# Designing a minibinder for a Hyphomicrobiales C40 family peptidase

Target, a C40 family peptidase from Hyphomicrobiales: MTHWSGAYVGLPWRAGGRDAQGCDCWGLVRLIYQDVAKIALDPLNGLYVTAEEREDIAAIVAGEMAHGPWFPIEPGAECELDVLLFRCLGLQSHVGVVAGRGLMLHATAGQTSCIERYQDGRWRPRLSGIFRHRDAR

Starting binder: SQEFEMLKDDAVMLVHMAMAEKGLKTAEEIKNVMKKILKAGKEHLAKYANFILEIIEKEGPKTAEELVEKIKEAN

Structure prediction before any mutation:
Amino acid sequence: MTHWSGAYVGLPWRAGGRDAQGCDCWGLVRLIYQDVAKIALDPLNGLYVTAEEREDIAAIVAGEMAHGPWFPIEPGAECELDVLLFRCLGLQSHVGVVAGRGLMLHATAGQTSCIERYQDGRWRPRLSGIFRHRDAR
Amino acid sequence: SQEFEMLKDDAVMLVHMAMAEKGLKTAEEIKNVMKKILKAGKEHLAKYANFILEIIEKEGPKTAEELVEKIKEAN
């Protein structure tokens, strides 16, 4: 296991979690960016994925992608560490990190963090955007 | 259909979020959260909450885990 993504498989999910002992979808992105990209992302303290707060989370994520340090990437041009945005529960409120070769690393409630395909299968119809951090190298 | 499979996947996700966020273990606890979502007027969640409540009524699961399995099995 020589690829950086292996260290982030199997982490427990926790709403609002921001570390390896428990993270949600944004928390996992932050952890990877801190450790691998050496970039400190905004913790987005208001970004808290709960059953009742999904609408507010979608608005916060959309604002971060539109006005934060991110710029859009055309499908097929994405690279490792690019952030994928997905529609879940009717809103653009779920994120993952490109791990290369059509694979992403992401965290969802109900399971540990995992690597999944996003160019086909159940995640393809949910893909809403791809973004690169302006400080990523 | 793909649309119905996505509805089920989203409903499972919503139940898992409620379980993980609030430590809920029973179908009755999940039912109460779904009712609160509807009462709060969260329009984007309404179809998932109603679908979950429908499964609870029809299948009578006791635990949240059993509820998840009944959602996955729905036709």
């Amino acid at each position: 296991m020589t690829h950086w993504s292996g260290a982030y498989v199997g982490l427990p999910w926790r709403a609002g979690g921001r570390d390896a002992q428990g993270c949600d979808c944004w928390g996992l992105v932050r952890l990877i960016y801190q450790d691998v990209a050496k970039i400190a992302l905004d913790p987005l303290n208001g970004l808290y994925v709960t059953a009742e707060e999904r609408e507010d989370i979608a608005a916060i994520v959309a604002g971060e992608m539109a006005h934060g340090p991110w710029f859009p990437i055309e499908p097929g041009a994405e690279c490792e560490l690019d952030v994928l945005l997905f529609r879940c529960l009717g809103l653009q409120s779920h994120v993952g990190v490109v791990a290369g070769r059509g694979l992403m690393l992401h965290a969802t409630a109900g399971q540990t963090s995992c690597i999944e395909r996003y160019q086909d299968g159940r995640w393809r119809p949910r893909l809403s955007g791809i973004f690169r951090h302006r400080d990523a190298r | 259909s793909q649309e119905f499979e996505m509805l089920k996947d989203d409903a499972v996700m919503l139940v898992h979020m409620a379980m993980a966020e609030k430590g809920l273990k029973t179908a009755e606890e999940i039912k109460n959260v779904m009712k609160k979502i509807l009462k709060a007027g969260k329009e984007h969640l309404a179809k998932y909450a109603n679908f979950i409540l429908e499964i609870i009524e029809k299948e009578g699961p006791k635990t949240a885990e059993e509820l998840v399995e009944k959602i996955k099995e729905a036709n």

Every structure and verdict here comes from computation, and no affinity has been measured.

## Design 1

Q: Binder Ile37, in helix 2, packs against target Ala51. Give a verdict on p.Ile37Met: is predicted binding tighter, looser or the same?

A: About the same. Met37 rests on target Glu52 instead, while binder Leu14 and His44 each lose a contact. Either hydrophobic side chain seems to serve, and the starting binder remains the incumbent.

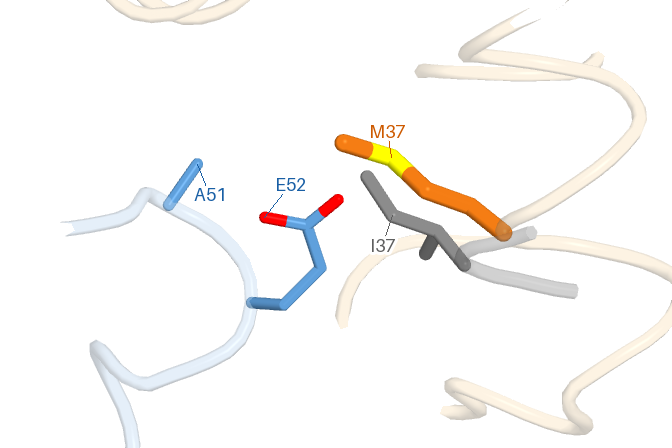
p.Ile37Met beside target Ala51 and Glu52, with the old side chain gray, the new one orange and target residues blue. Dashes in these pictures mark polar contacts in a single prediction; the discussion ignores those that don't recur across predictions.

## Design 2

Q: Binder Lys36, in helix 2, has no lasting target contact. How does p.Lys36Glu alter predicted recognition?

A: Recognition is essentially unchanged, and the incumbent stays. Glu36 also makes no stable contact, which probably explains why reversing the charge matters so little.

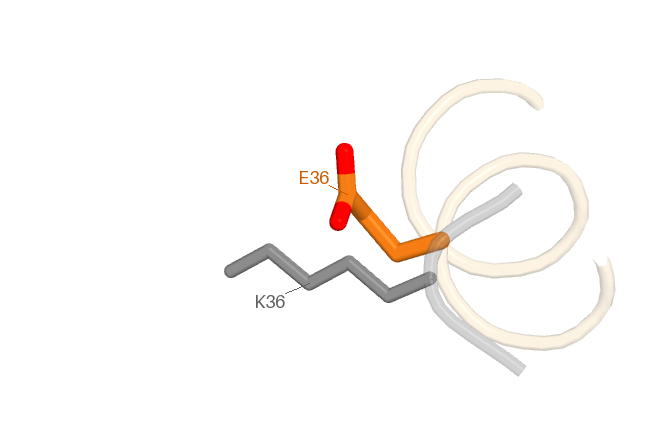
p.Lys36Glu, with no target residue near enough to draw.

## Design 3

Q: In binder helix 1, Glu21 touches target Ala15 and Thr50 near the like-charged Glu52, with which binder Lys22 forms a salt bridge. Does p.Glu21Asp with p.Lys22Leu weaken the predicted interaction?

A: Yes, it weakens, and both changes are dropped. The new residues only graze the target. Leucine cannot form the salt bridge, a plausible cost, though this design cannot separate the changes.

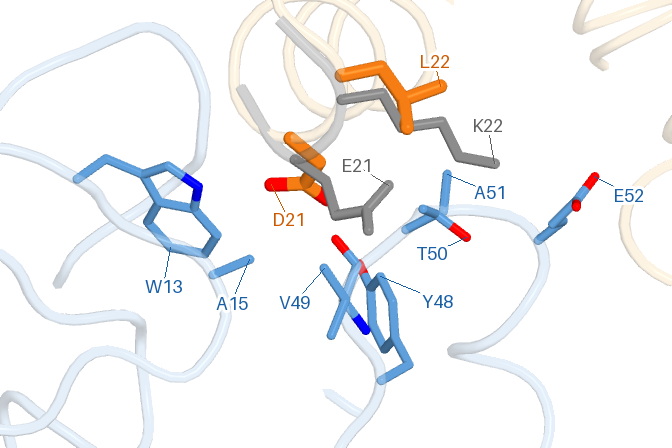
p.Glu21Asp and p.Lys22Leu near target Ala15, Thr50 and Glu52.

## Design 4

Q: In binder helix 1, Met6 packs on target Pro125 and Arg126, and Met17 on Val49, Thr50, Arg54 and Ala109. Is binding predicted to be tighter, looser or the same with p.Met6Asp and p.Met17Glu?

A: About the same, so the incumbent stands. Asp6 retains only a backbone hydrogen bond to target Arg126. Glu17 still touches Ala109 and forms a salt bridge with Arg54, perhaps offsetting the lost packing.

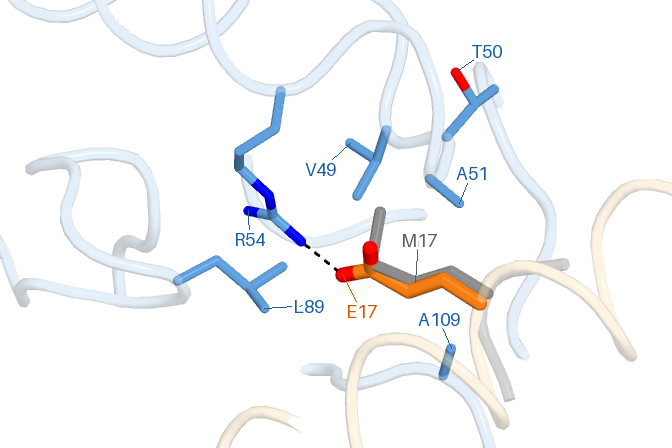
p.Met17Glu among target Val49, Thr50, Arg54 and Ala109.

## Design 5

Q: In binder helix 1, Leu14 contacts target Ala51 and Leu89, and His16 contacts Ala109 and Gly110. How do p.Leu14Ala and p.His16Gly affect modelled recognition?

A: Recognition worsens greatly, and neither is kept. Ala14 just brushes target Leu89, Gly16 has no stable contact, and binder Leu45 leaves Leu89. New salt bridges elsewhere do not compensate. Lost packing is a likely cause, and glycine may also destabilise the helix.

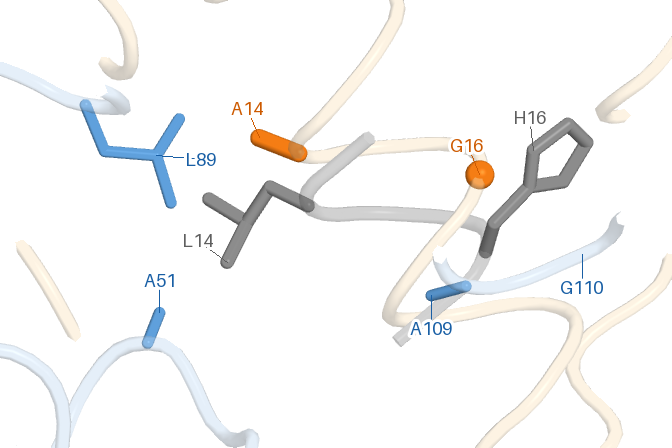
p.Leu14Ala and p.His16Gly with target Ala51, Leu89, Ala109 and Gly110.

## Design 6

Q: Binder Glu21 lies against target Ala15 and Thr50, close to the acidic Glu52. Is p.Glu21Ile expected to weaken the interaction?

A: No, it is essentially unaffected, and the incumbent holds. Ile21 removes the like charge and adds packing on target Trp13 and Val49, but losses at binder Leu14 and Met17 may cancel the benefit.

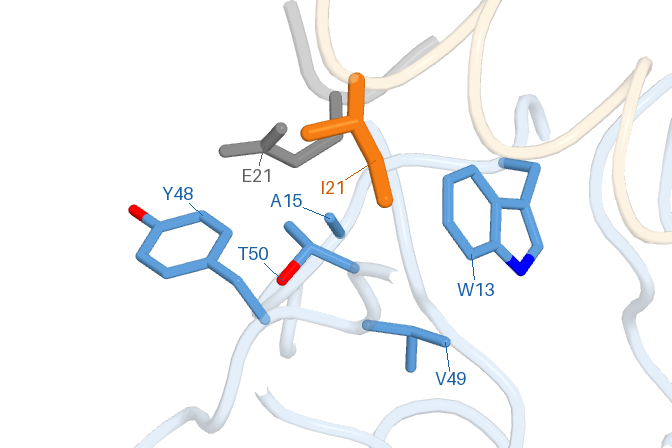
p.Glu21Ile beside target Trp13, Ala15, Val49 and Thr50.

## Design 7

Q: Binder Met13, in helix 1, packs on target Cys88, and Lys22 pairs with target Glu52. Binder Tyr48, in helix 3, packs on target Leu89 and hydrogen-bonds to the Gly90 backbone. What is the predicted verdict on p.Met13Lys, p.Lys22His and p.Tyr48Ser: tighter, looser or the same?

A: Looser, so all are discarded. Lys13 keeps target Cys88 and adds a hydrogen bond to His94. However, His22 trades the salt bridge for contact with Thr50, and Ser48 hardly reaches Leu89. Any of the three could contribute.

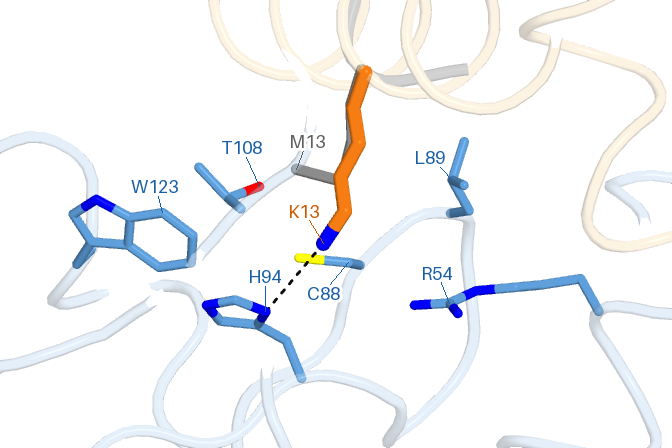
p.Met13Lys near target Cys88, His94 and Trp123.

## Design 8

Q: Binder Tyr48 engages both target Leu89 and the Gly90 backbone. How does p.Tyr48Leu alone alter predicted recognition?

A: Recognition worsens, and tyrosine stays. Leu48 still packs on target Leu89 but has no hydroxyl to offer Gly90, and binder Leu45 loses its Leu89 contact. Hydrophobicity alone appears insufficient here.

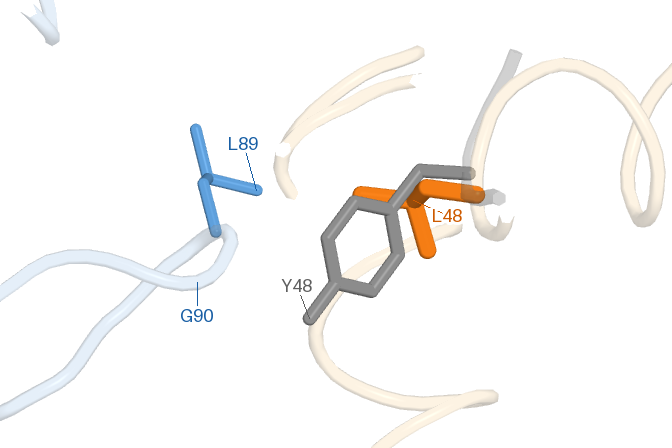
p.Tyr48Leu next to target Leu89 and Gly90.

## Design 9

Q: Binder Glu21 touches target Ala15 and Thr50. Does p.Glu21Asp by itself weaken the computed interaction?

A: No, it is much the same, and the incumbent remains. The shorter Asp21 packs only on target Thr50. This suggests that the loss in design 3 comes from p.Lys22Leu, alone or in combination.

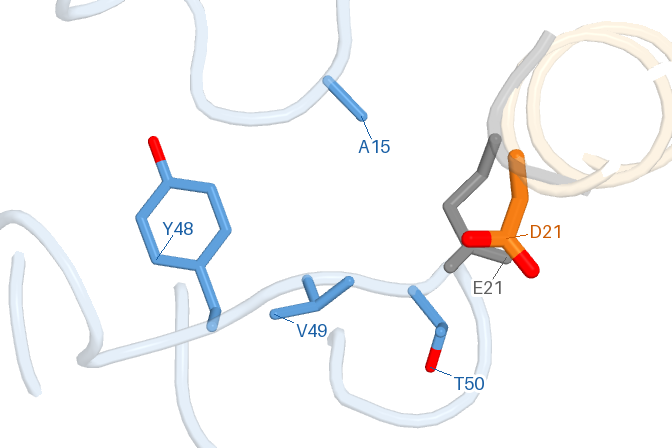
p.Glu21Asp near target Ala15 and Thr50.

## Design 10

Q: Binder Lys42, in the loop before helix 3, hydrogen-bonds to the backbone of target Glu52. Judge p.Lys42Pro: tighter, looser or the same predicted binding?

A: Tighter, and this becomes the incumbent. Pro42 packs against target Glu52, while binder Met17 and His44 lose some contacts. The contacts do not readily explain the gain, but proline may stiffen the loop in a useful shape.

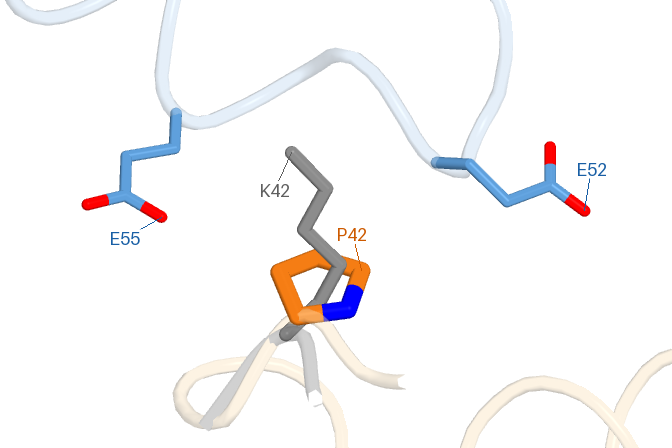
p.Lys42Pro beside target Glu52 and Glu55.

## Design 11

Q: Binder Met17 now contacts target Ala51, Arg54 and Ala109, and binder Glu21 contacts Thr50. How do p.Met17Leu and p.Glu21Lys alter modelled recognition?

A: Recognition improves, and both enter the incumbent. Leu17 packs on target Trp13 and Ala109. Lys21 lies against Trp13 and Ala15, hydrogen-bonds to the Thr50 backbone and forms a salt bridge with Glu53. Binder Met13 also reaches target Trp123. A positive charge plausibly suits this acidic loop, though neither change is isolated.

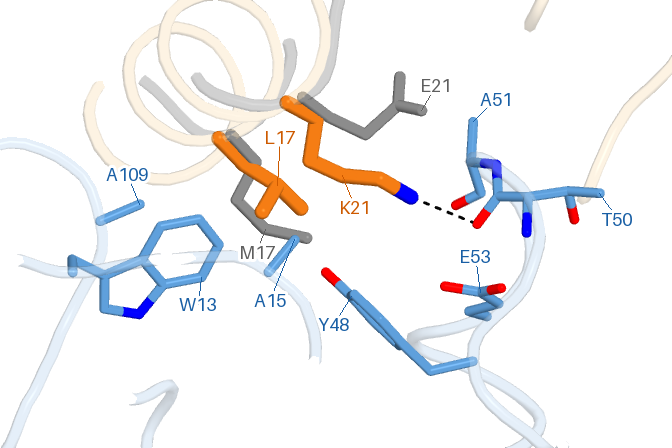
p.Met17Leu and p.Glu21Lys with target Trp13, Ala15, Thr50, Glu53 and Ala109.

## Design 12

Q: Binder Asn32, in helix 2, has no stable target contact. Binder Pro42 rests on target Glu52, and binder His44, in helix 3, on Glu55 and Leu91. Do p.Asn32Ala, p.Pro42Lys and p.His44Ser weaken the predicted interaction?

A: Yes, and the incumbent is retained. Neither Ala32 nor Lys42 holds the target, and Ser44 hydrogen-bonds to target Glu55 but loses Leu91. Removing the proline probably contributes, given design 10, and the smaller serine may too.

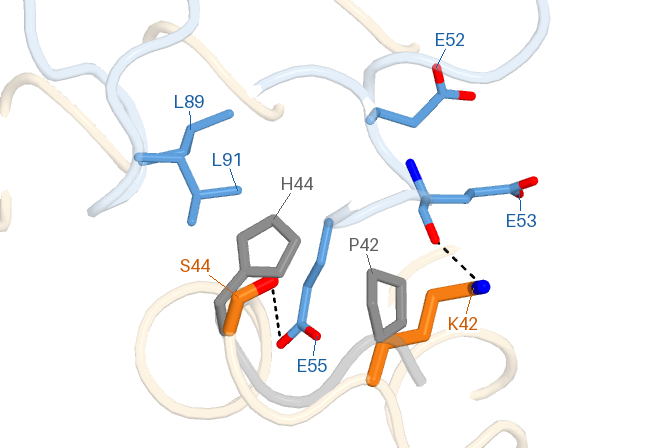
p.Pro42Lys and p.His44Ser near target Glu52, Glu55 and Leu91.

## Design 13

Q: Binder Ala20, in helix 1, touches target Trp13. Binder His44 contacts target Glu55 and Leu91, and binder Tyr48 contacts Leu89 and Gly90. Is binding expected to be tighter, looser or the same with p.Ala20Tyr, p.His44Tyr and p.Tyr48Lys?

A: Much looser, so none is adopted. Tyr20 adds contacts with target Ala109 and Gly110, and Tyr44 keeps its neighbours. Lys48 stays on Leu89 but loses the Gly90 hydrogen bond, while binder Leu45 leaves Leu89. This echoes design 8, although the two bulky tyrosines may add strain.

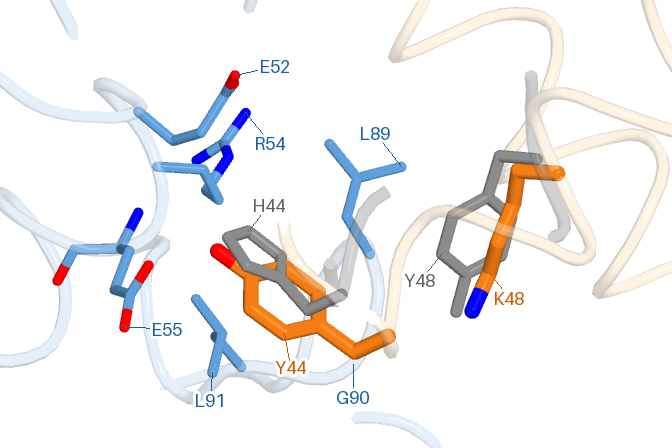
p.His44Tyr and p.Tyr48Lys with target Glu55, Leu89, Gly90 and Leu91.

## Design 14

Q: In the incumbent, Lys22 (helix 1), Val33 (helix 2) and Glu54 (helix 3) all lack lasting target contacts. How do p.Lys22His, p.Val33His and p.Glu54Lys alter predicted recognition?

A: Recognition improves, and all three are carried forward. Both histidines hydrogen-bond to target Glu52, which binder Leu17 and Leu45 now also touch. Lys54 makes no stable contact. Surrounding Glu52 may explain the gain, but His22 also appears in the poorer design 7, so its value may depend on its neighbours.

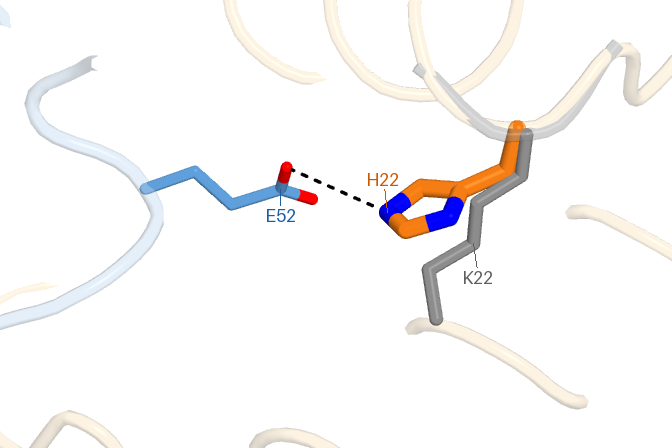
p.Lys22His beside target Glu52.

## Design 15

Q: Binder Gln2, in helix 1, grazes target Pro125. The backbone of binder Glu43, in helix 3, hydrogen-bonds to target Glu55. Do p.Gln2Phe and p.Glu43His weaken the modelled interaction?

A: No, it is essentially unaffected, and the incumbent stays. Phe2 packs on target Pro125, while His43 scarcely meets Glu55. Binder His22, His33 and Pro42 lose their Glu52 contacts as others form, so gains and losses may balance.

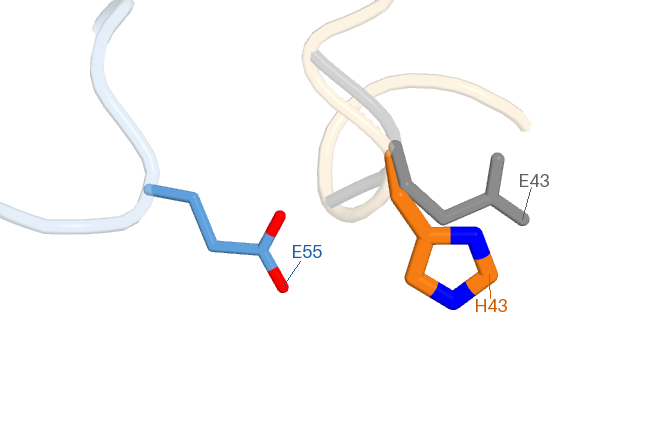
p.Glu43His near target Glu55.

## Design 16

Q: Binder Lys21 packs on target Ala15 and forms a salt bridge with Glu53. Give a verdict on p.Lys21Phe: is predicted binding tighter, looser or the same?

A: Looser, so lysine stays. Phe21 spreads over target Ala15, Val49, Thr50 and Ala51 but cannot pair with Glu53. As with isoleucine in design 6, extra packing brings no gain, suggesting that positive charge is more useful here.

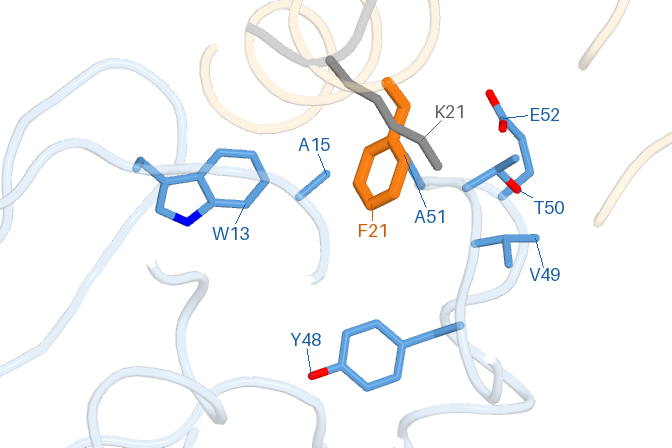
p.Lys21Phe among target Ala15, Val49, Thr50 and Ala51.

## Design 17

Q: Binder Asp9, in helix 1, forms a salt bridge with target Arg122. How does p.Asp9Pro alter computed recognition?

A: Recognition worsens, and the change is dropped. Pro9 only skims target Arg126, and binder Met13 loses Trp123. Besides removing the charge pair, proline probably distorts the helix, since it lacks a backbone amide hydrogen.

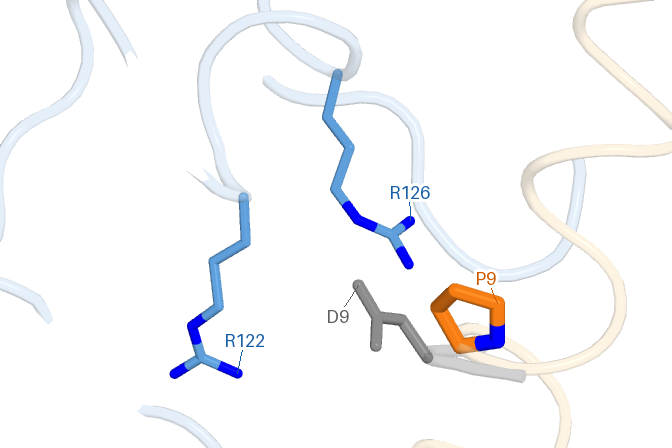
p.Asp9Pro near target Arg122 and Arg126.

## Design 18

Q: Binder Pro42 packs on target Glu52 and Glu53, and the binder Glu43 backbone bonds to Glu55. Binder His44 hydrogen-bonds to target Ala51 and Glu55 and packs on Glu55 and Leu91. Do p.Pro42Trp, p.Glu43His and p.His44Lys weaken the predicted interaction?

A: Yes, it weakens, and the incumbent stands. Trp42 preserves the packing, but His43 disengages and Lys44 keeps only target Leu91. Since His43 is tolerated in design 15, the lost His44 bonds or proline rigidity are likelier causes.

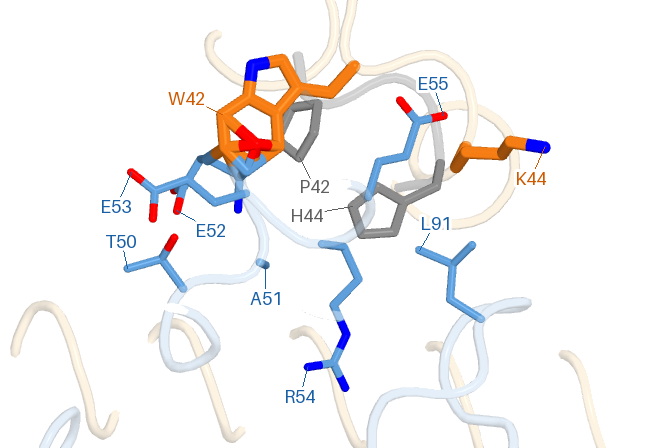
p.Pro42Trp and p.His44Lys with target Ala51, Glu52, Glu53, Glu55 and Leu91.

## Design 19

Q: Binder Asp10, in helix 1, packs on target Leu89, hydrogen-bonds to its backbone and pairs with Arg126. Binder His22 bonds to target Glu52, and binder Tyr48 holds Leu89 and Gly90. Do p.Asp10Ser, p.His22Asp and p.Tyr48Ser make predicted binding tighter, looser or the same?

A: Far looser, and none is kept. The binder cannot be placed reliably, so its new contacts are unknown. Two short serines probably give up much of the hold on target Leu89, and Asp22 could repel Glu52.

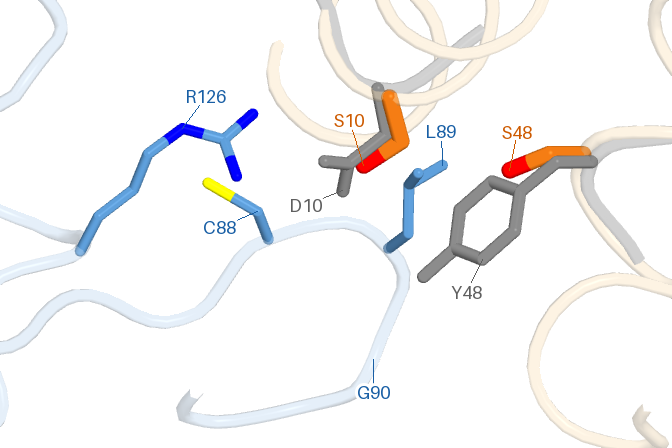
p.Asp10Ser and p.Tyr48Ser, laid onto the incumbent's pose, near target Leu89, Gly90 and Arg126.

## What this target wants from a binder

The best is design 14, which carries p.Met17Leu, p.Glu21Lys, p.Lys22His, p.Val33His, p.Lys42Pro and p.Glu54Lys. It is predicted to bind far better than the starting binder, with a confidently modelled interface.

Final binder: SQEFEMLKDDAVMLVHLAMAKHGLKTAEEIKNHMKKILKAGPEHLAKYANFILKIIEKEGPKTAEELVEKIKEAN

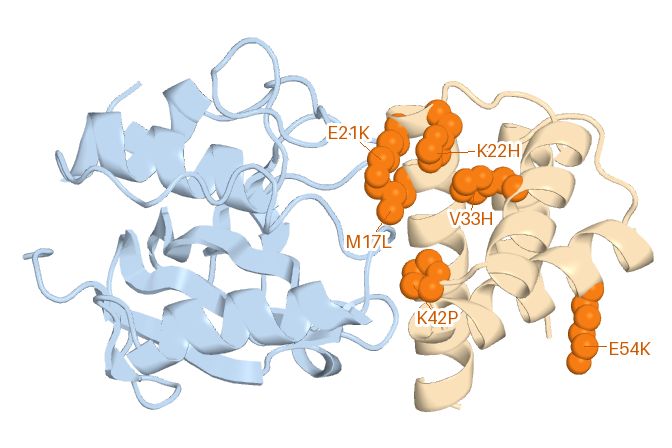
The final complex, with the target pale blue, the binder pale orange and side chains that differ from the start as orange spheres.

The predictions favor enclosing target Leu89 with binder Asp10, Leu14, Leu45 and Tyr48. Position 48 appears to need both bulk and a hydrogen bond to target Gly90, since every design replacing the tyrosine fares worse. Along helix 1, they favor acidic residues at 9 and 10 facing target Arg122 and Arg126. Binder Met13 supplies packing on target Cys88 and Trp123, and binder Leu17 on Trp13 and Ala109.

Around the target's acidic Glu52, Glu53 and Glu55, the predictions favor a positive charge at binder position 21, proline at 42 and hydrogen-bonding histidines at 22, 33 and 44. The histidines are assessed only in combination with other changes.

The predictions argue against proline at binder position 9, shrinking positions 14 and 16 together, and trading the Lys21 salt bridge for hydrophobic bulk.